Designing a nanobody against a bacterial aldehyde ferredoxin oxidoreductase C-terminal domain-containing protein

A phenylalanine in a target loop is the landmark of this site, with three side chains of the starting nanobody gathered around it. The target is a bacterial aldehyde ferredoxin oxidoreductase C-terminal domain-containing protein, and the binder is a 118-residue VHH. All structures here are computed, so every effect on binding is a prediction and not a measurement.

Target sequence: MKHELWTEGEKSQTFCLSGPRGDSARGLLGPGAKLAWTCEASSYFEAMTKYYEYMGWGEYKSGFPEQDKKTYKELGWE

Starting nanobody: EVQLVESGGRLVRTGGSLRLSCAASGSLSDFSEMGWFRQAPGKEREVVALIRLVIGIAWHADFVKGRFTISRDNAKNTVYLQMNSLKPEDTAVYYCAAQRLRSNADYWGQGTQVTVSS

This is the structural model for those sequences.
């Protein structure tokens, strides 16, 4: 599934899914928000790993790795 | 420092409904995940439901699927657990927990007691 990173200035980031599942998060964006980056990922764990790498935050360490590694296909989302 | 404050736990009859709330002291955008856990006396703490706050994906444990629903209100910095069709087996202390984005630090609320009577 496609993911979007939105930025508002230097200190605000919103990472969300493309399409309807990301609408709640995008609905809180201000008029100055810009789409900075996109990535494809098959699970939350993969998406967060790519996001952390893009941001330079090091390795994503999930608190719930069993659940986070379930694919979007396994969840019935694609 | 992050504070999580649970509310809404009380005594209800079998078949009843409750809504638990977890208010965060800061923005929900500061967390990668939030969730609800429960612990009954003499049992291990178990995960009930999770919401992946960055992408808005909810997950529910099989033993509550179709009965419990996790949700959030980003404007109120609050996560909810709607509990329907309650059973005596659902009797437990329910805890809100959050994992902070970037640092991966875990935070826990104080817990709220849910008691389901026959």
């Amino acid at each position: 599934m496609k993911h979007e990173l939105w930025t508002e200035g230097e200190k605000s980031q919103t990472f969300c899914l493309s399409g309807p599942r990301g609408d709640s998060a995008r609905g809180l964006l201000g008029p100055g928000a810009k789409l900075a980056w996109t990535c494809e990922a098959s699970s939350y764990f993969e998406a967060m790993t790519k996001y952390y790498e893009y941001m330079g935050w090091g390795e994503y360490k999930s608190g719930f790795p069993e659940q986070d590694k379930k694919t979007y296909k396994e969840l019935g989302w694609e | 420092e992050v504070q999580l404050v649970e509310s809404g736990g009380r005594l209800v009859r079998t078949g009843g409904s409750l809504r638990l709330s977890c208010a965060a002291s800061g923005s929900l955008s500061d967390f990668s995940e939030m969730g609800w856990f429960r612990q009954a006396p003499g049992k291990e703490r178990e995960v009930v439901a999770l919401i992946r706050l960055v992408i808005g994906i909810a997950w529910h444990a099989d033993f509550v699927k179709g009965r419990f629903t996790i949700s959030r209100d980003n404007a109120k910095n609050t996560v909810y657990l709607q509990m329907n069709s309650l059973k005596p087996e659902d009797t437990a202390v329910y805890y809100c927990a959050a994992q902070r984005l970037r640092s991966n630090a875990d935070y826990w609320g104080q817990g709220t007691q849910v008691t389901v009577s026959s």

Numbering runs sequentially along each chain, without an antibody scheme. The phenylalanine is target F64, initially met by binder E33, F37 and L50. CDR2 lies against target L17, Y44 and W77, while CDR3 covers target Y52, W57 and the loop from K61 to G63. Every replacement is in the binder, and each variant is built on and compared with the best design so far.

1. W59N, in CDR2, leaves predicted binding about the same. The tryptophan rests against target Q67, whereas the smaller asparagine touches target L75. One contact appears to substitute for the other without benefit, so the tryptophan stays.

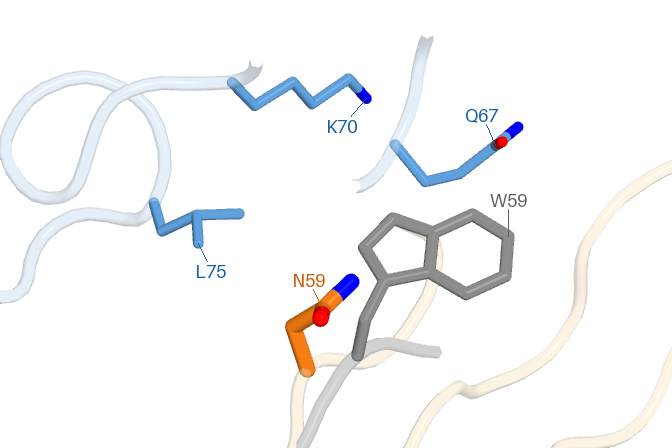
W59N beside target Q67, K70 and L75, with the old side chain gray, the new one orange and target residues blue. Dashes in these pictures mark polar contacts in a single prediction; the discussion ignores those that don't recur across predictions.

2. I57E, also in CDR2, makes predicted binding stronger. Isoleucine contacts target L17, Y72 and W77; glutamate keeps W77 and trades the others for L75. Nearby, binder V54 reaches target Y44, binder I55 reaches target W77, and binder W59 hydrogen-bonds to target Q67, though some packing is lost elsewhere. A polar side chain may let the loop settle better. I57E is carried forward.

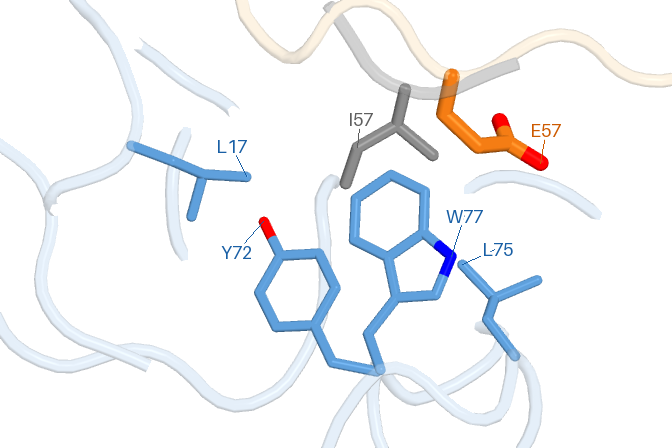
I57E with target L17, Y72, L75 and W77.

3. With N104T in CDR3, predicted binding is much weaker. The asparagine lies against target Y52 and hydrogen-bonds to both that residue and the backbone of target E59. The threonine variant cannot be placed reliably on the target, so it is unclear whether lost bonds or the branched side chain are responsible. Asparagine is retained.

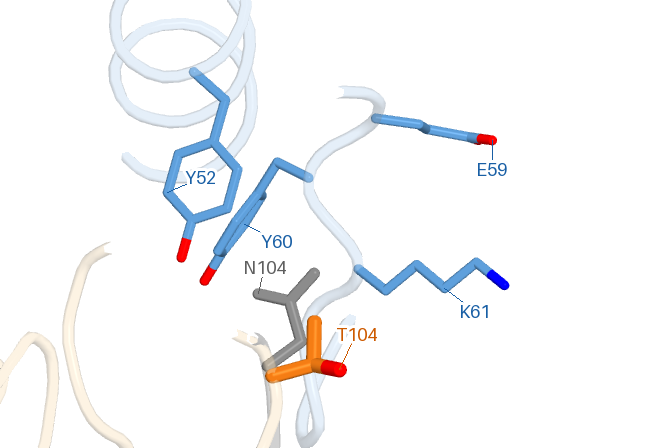
N104T with target Y52, E59, Y60 and K61.

4. Predicted binding is stronger after D106L in CDR3. Aspartate has no consistent partner, but leucine reaches target F64, and a nonpolar side chain is plausibly a better neighbor for that ring than a carboxylate. Among several shifts elsewhere, binder E57 gains a salt bridge to target R21. This becomes the best design so far.

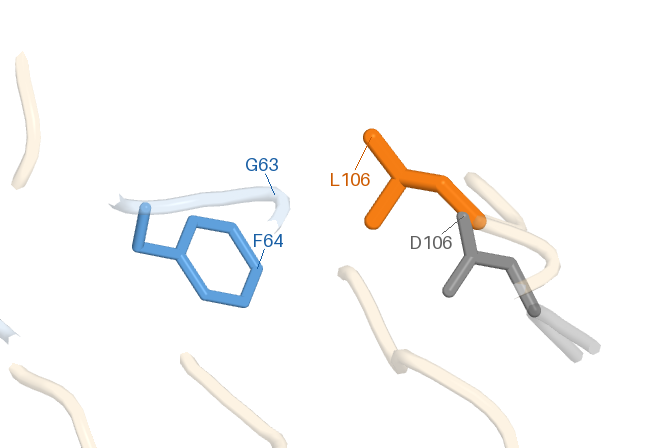
D106L with target G63 and F64.

5. I55W in CDR2 weakens predicted binding. Isoleucine touches target Y44, and tryptophan adds target H3, F15, C16 and L17. The extra contacts do not explain the decline, although the bulky ring may be awkward to accommodate. Isoleucine stays.

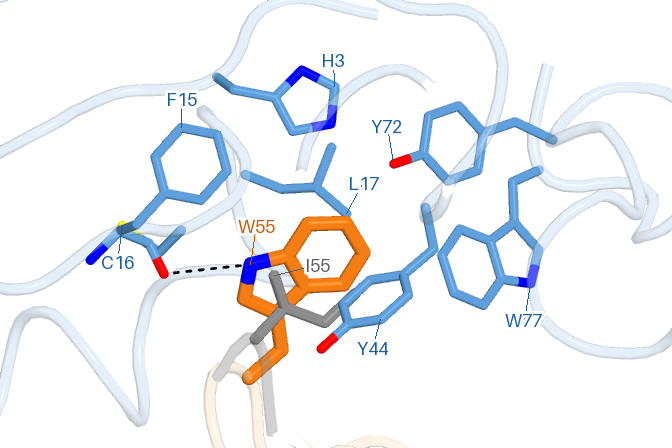
I55W among target H3, F15, C16, L17 and Y44.

6. Combining framework L50F, CDR2 I55F and CDR3 N104Y gives much weaker predicted binding. Beforehand, binder L50 meets target F64 and Q67, binder I55 meets target Y44, and binder N104 hydrogen-bonds to target Y52 and E59. Afterward, no dependable binding arrangement emerges. Three new rings may crowd the interface, but none can be blamed individually, and all are dropped.

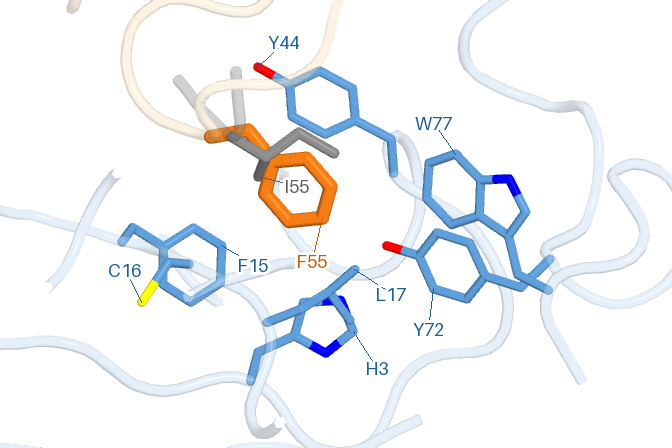
I55F with nearby target F15, L17, Y44 and W77.

7. R100I in CDR3 makes no real difference to predicted binding. Arginine and isoleucine both only graze target Y52, which probably explains why so large a chemical change matters so little. The design keeps arginine.

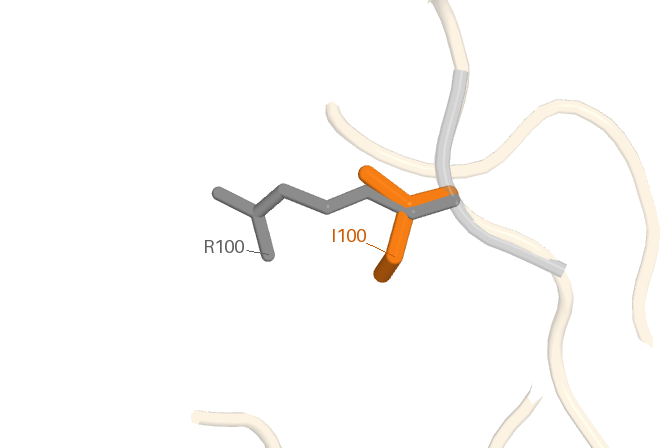
R100I, with no target residue close enough to be drawn.

8. For E57F in CDR2, predicted binding is weaker. Phenylalanine keeps the contact with target W77 but loses the packing and salt bridge with target R21. Together with the earlier isoleucine comparison, this suggests that the position prefers a polar tip to a purely hydrophobic group. Glutamate remains.

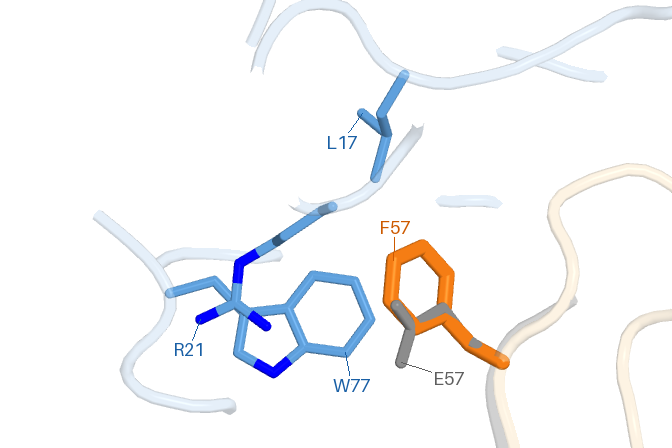
E57F with target L17, R21 and W77.

9. E33D in CDR1, with A97L and R102L in CDR3, leaves predicted binding far weaker. Binder positions 33 and 97 both lose target F64. Binder R102 has a backbone hydrogen bond to target Y52 and lies on target W57, whereas its leucine replacement merely brushes target R21 and W77. The whole nanobody sits differently, so these losses cannot be read as separate local effects. The variant is set aside.

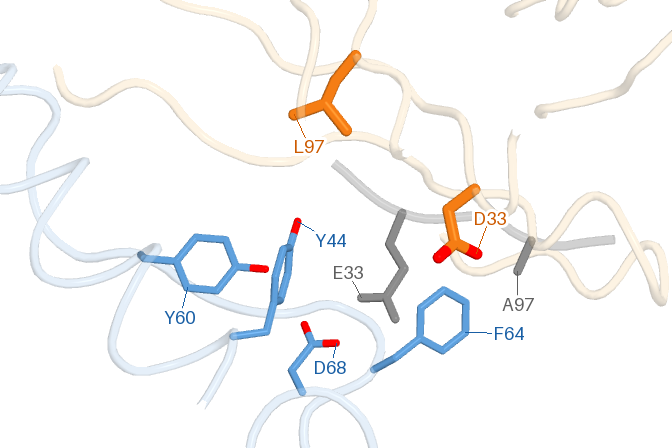
E33D and A97L with target Y44, Y60, F64 and D68.

10. Predicted binding is much weaker when CDR2 R52G is joined by CDR3 A97Q and L101Y. The original residues span the site: binder R52 engages target Y44, Q67 and D68, binder A97 touches target F64, and binder L101 rests on target Y52 and W57. The variant's placement is too uncertain to assign new contacts or single out a cause, and it is not kept.

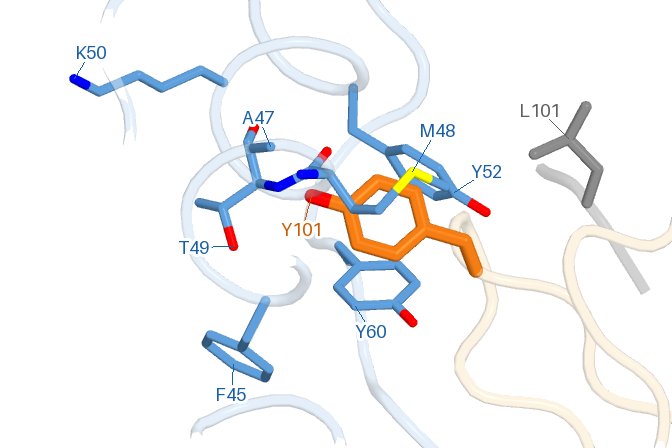
L101Y, with the variant laid onto the earlier design's pose, near target M48, Y52 and Y60.

11. R52G alone yields weaker predicted binding. Arginine packs against target Y44, hydrogen-bonds to the backbone of target Q67 and forms a salt bridge with target D68; glycine retains only a faint touch on Y44. Binder I55 gains contacts, but binder E57 loses its salt bridge. The decline is smaller than in variant 10, suggesting that one or both of the other replacements add to the harm there. Glycine is not adopted.

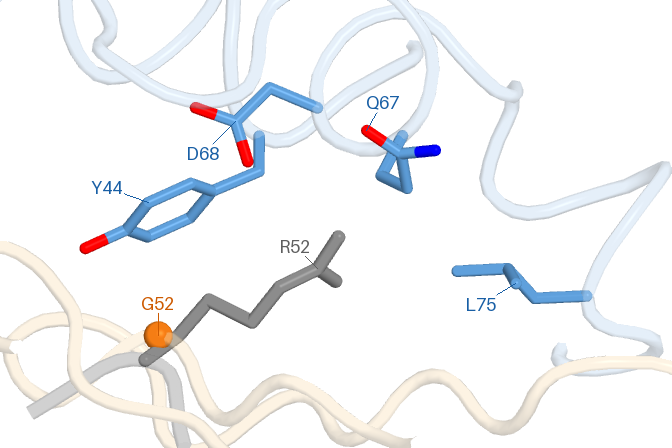
R52G with target Y44, Q67, D68 and L75.

12. S32R and E33V in CDR1, plus L101R in CDR3, weaken predicted binding. Binder position 32 exchanges a backbone hydrogen bond to target Y44 for contacts with target M48 and Y60. Valine keeps target F64 while removing a negative charge near target D68, and binder R101 reaches target Q13 and Y51. Elsewhere, binder V54 loses target M48 and binder Q99 loses its bond to target K61. The new contacts apparently fail to repay those displaced, and the set is dropped.

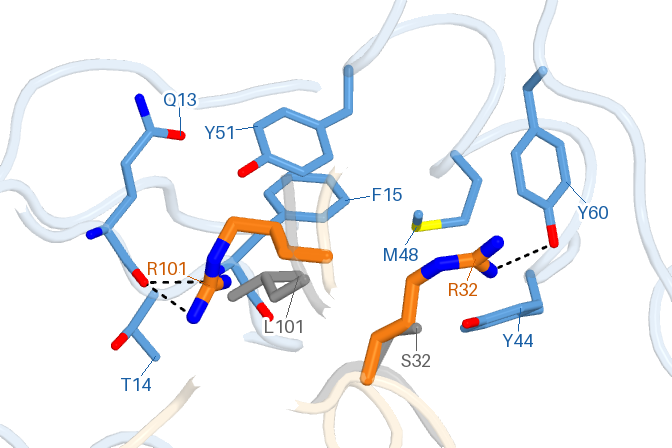
L101R and S32R, with the old binder laid onto the new pose, near target Q13, Y44, M48, Y51 and Y60.

13. R52L, E57Q and A58P, all in CDR2, strengthen predicted binding. Leucine gives up arginine's polar interactions but stays against target Y44. Glutamine replaces the salt bridge with hydrogen bonds to the side chain and backbone of target R21, still touching target W77. Proline skims that tryptophan and may stiffen the loop. Binder E33 also gains target Y44 and a hydrogen bond to target Y60, while the backbone of binder V54 bonds to target Y44. Credit belongs to the set, and all three are carried forward.

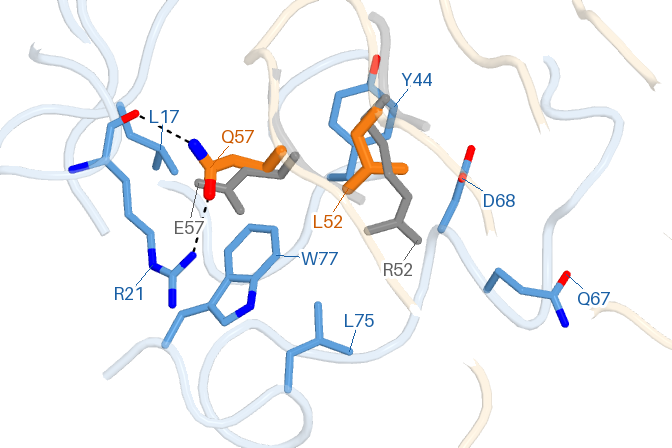
E57Q and R52L with target R21, Y44, Q67, D68 and W77.

14. After N104G in CDR3, predicted binding is essentially unchanged. Glycine loses the hydrogen bonds to target Y52 and E59 and the packing against target Y52 and K61, so these seem dispensable here. Threonine's earlier failure may therefore reflect its shape or backbone preferences, although the surrounding design differs. Asparagine stays.

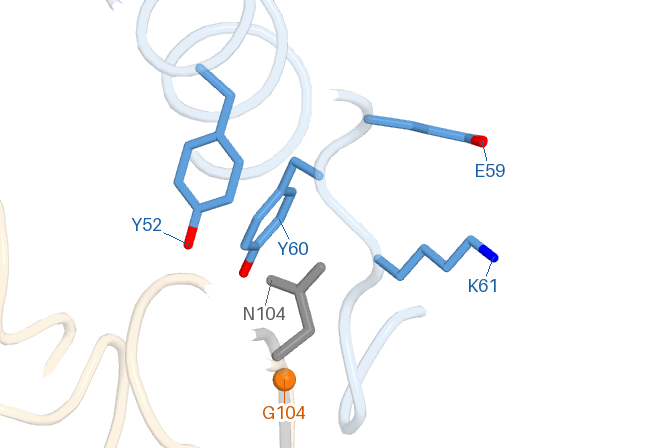
N104G with target Y52, E59, Y60 and K61.

15. Q99E in CDR3 holds predicted binding about level. Glutamine hydrogen-bonds to the backbones of target K61 and G63. Glutamate keeps the G63 bond and gains one to target Y60, but sits near the like-charged target D68, and binder E33 loses its own bond to target Y60. Gains and losses may cancel, and glutamine is retained.

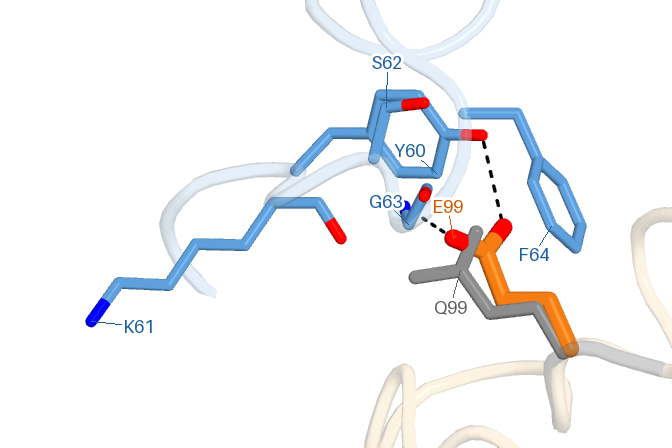
Q99E with target Y60, K61, S62 and G63.

16. With L52V in CDR2, predicted binding is far weaker. Valine still touches target Y44, but binder V54 loses its packing and backbone bond to that tyrosine, and binder E33 loses its bond to target Y60. The shorter side chain, branched close to the backbone, seems less able to support its neighbors' positions. Leucine remains.

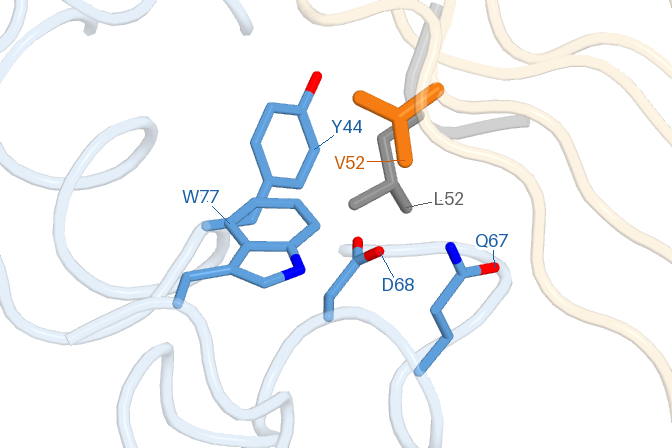
L52V with target Y44, Q67, D68 and W77.

17. D30S, Q57E and A105P, one in each CDR, produce weaker predicted binding. Binder positions 30 and 105 have no lasting target contact before or after, while glutamate restores the salt bridge to target R21 in place of glutamine's hydrogen bonds. Binder E33 and N104 also lose hydrogen bonds. Proline could be distorting CDR3, so this is not a clean comparison of glutamate with glutamine. None is kept.

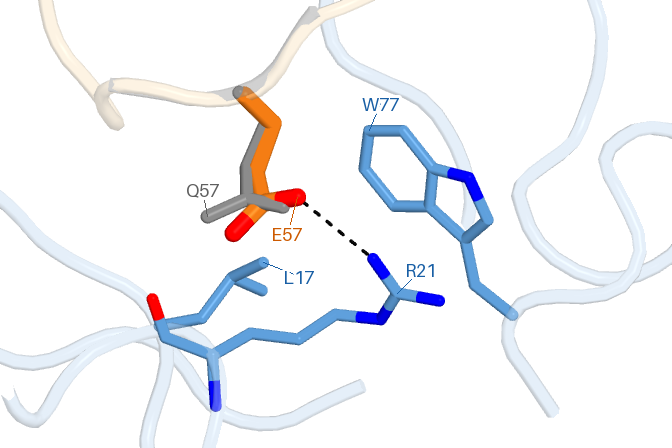
Q57E with target L17, R21 and W77.

18. P58G in CDR2, with A97E and L101F in CDR3, makes predicted binding much weaker. Glycine loses the light touch on target W77, glutamate loses alanine's contact with target F64, and phenylalanine leaves target Y52 for M48 and Y51 while keeping W57. Binder E33 also parts from target Y44 and Y60. A looser loop, a charge beside a nonpolar patch and added bulk could each contribute. The variant is discarded.

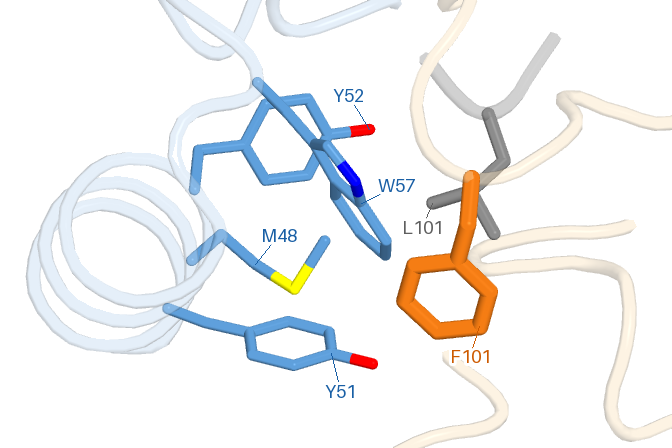
L101F with target M48, Y51, Y52 and W57.

19. R102L alone, in CDR3, leaves predicted binding about where it is. Leucine preserves both the backbone hydrogen bond to target Y52 and the packing against target W57, neither of which requires a positive charge. This hints that the trouble in variant 9 comes from the other replacements or their combination. Arginine stays.

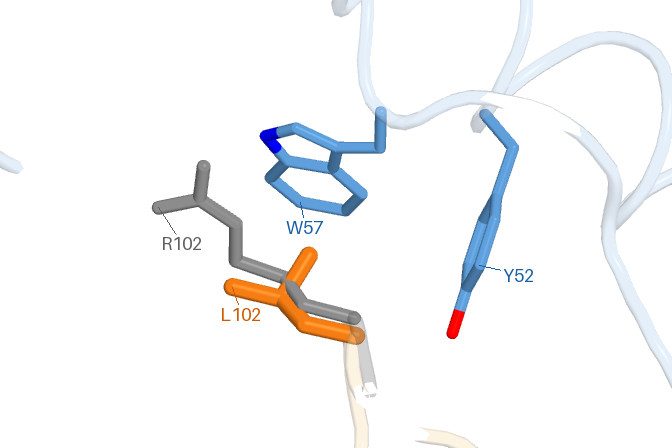
R102L with target Y52 and W57.

The best design overall is variant 13, which carries R52L, I57Q, A58P and D106L relative to the start. Its predicted binding is much stronger than the starting nanobody's, and its interface is modeled with confidence.

Final nanobody: EVQLVESGGRLVRTGGSLRLSCAASGSLSDFSEMGWFRQAPGKEREVVALILLVIGQPWHADFVKGRFTISRDNAKNTVYLQMNSLKPEDTAVYYCAAQRLRSNALYWGQGTQVTVSS

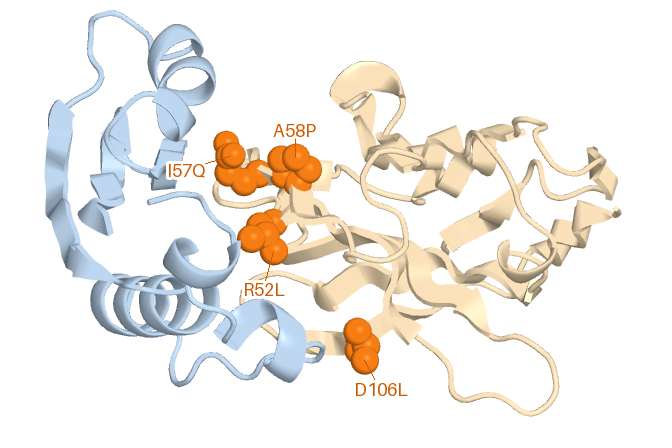
The final complex, with the target pale blue, the binder pale orange and side chains that differ from the start as orange spheres.

For this target, the predictions favor a largely nonpolar surround for target F64, supplied by binder F37, A97, L106 and W108, with leucine preferred to aspartate at 106. Around target Y44, they favor aliphatic side chains at binder 52, 54 and 55, supported by backbone hydrogen bonds from binder S32 and V54 and by binder E33 reaching target Y60. Binder 57 does best with a polar side chain long enough to lie on target W77 and engage target R21. In CDR3, binder Q99 bonds to the target's loop backbone and binder L101 covers target Y52 and W57, while the single replacements Q99E, R100I, R102L and N104G are tolerated.

The predictions argue against glycine or valine at binder 52, tryptophan at 55, isoleucine or phenylalanine at 57, and threonine at 104. Larger residues at binder 97 and 101 also deserve caution, though they appear only in combinations. Overall, the models favor side chains that fit while preserving their neighbors' interactions over those that simply touch more of the target.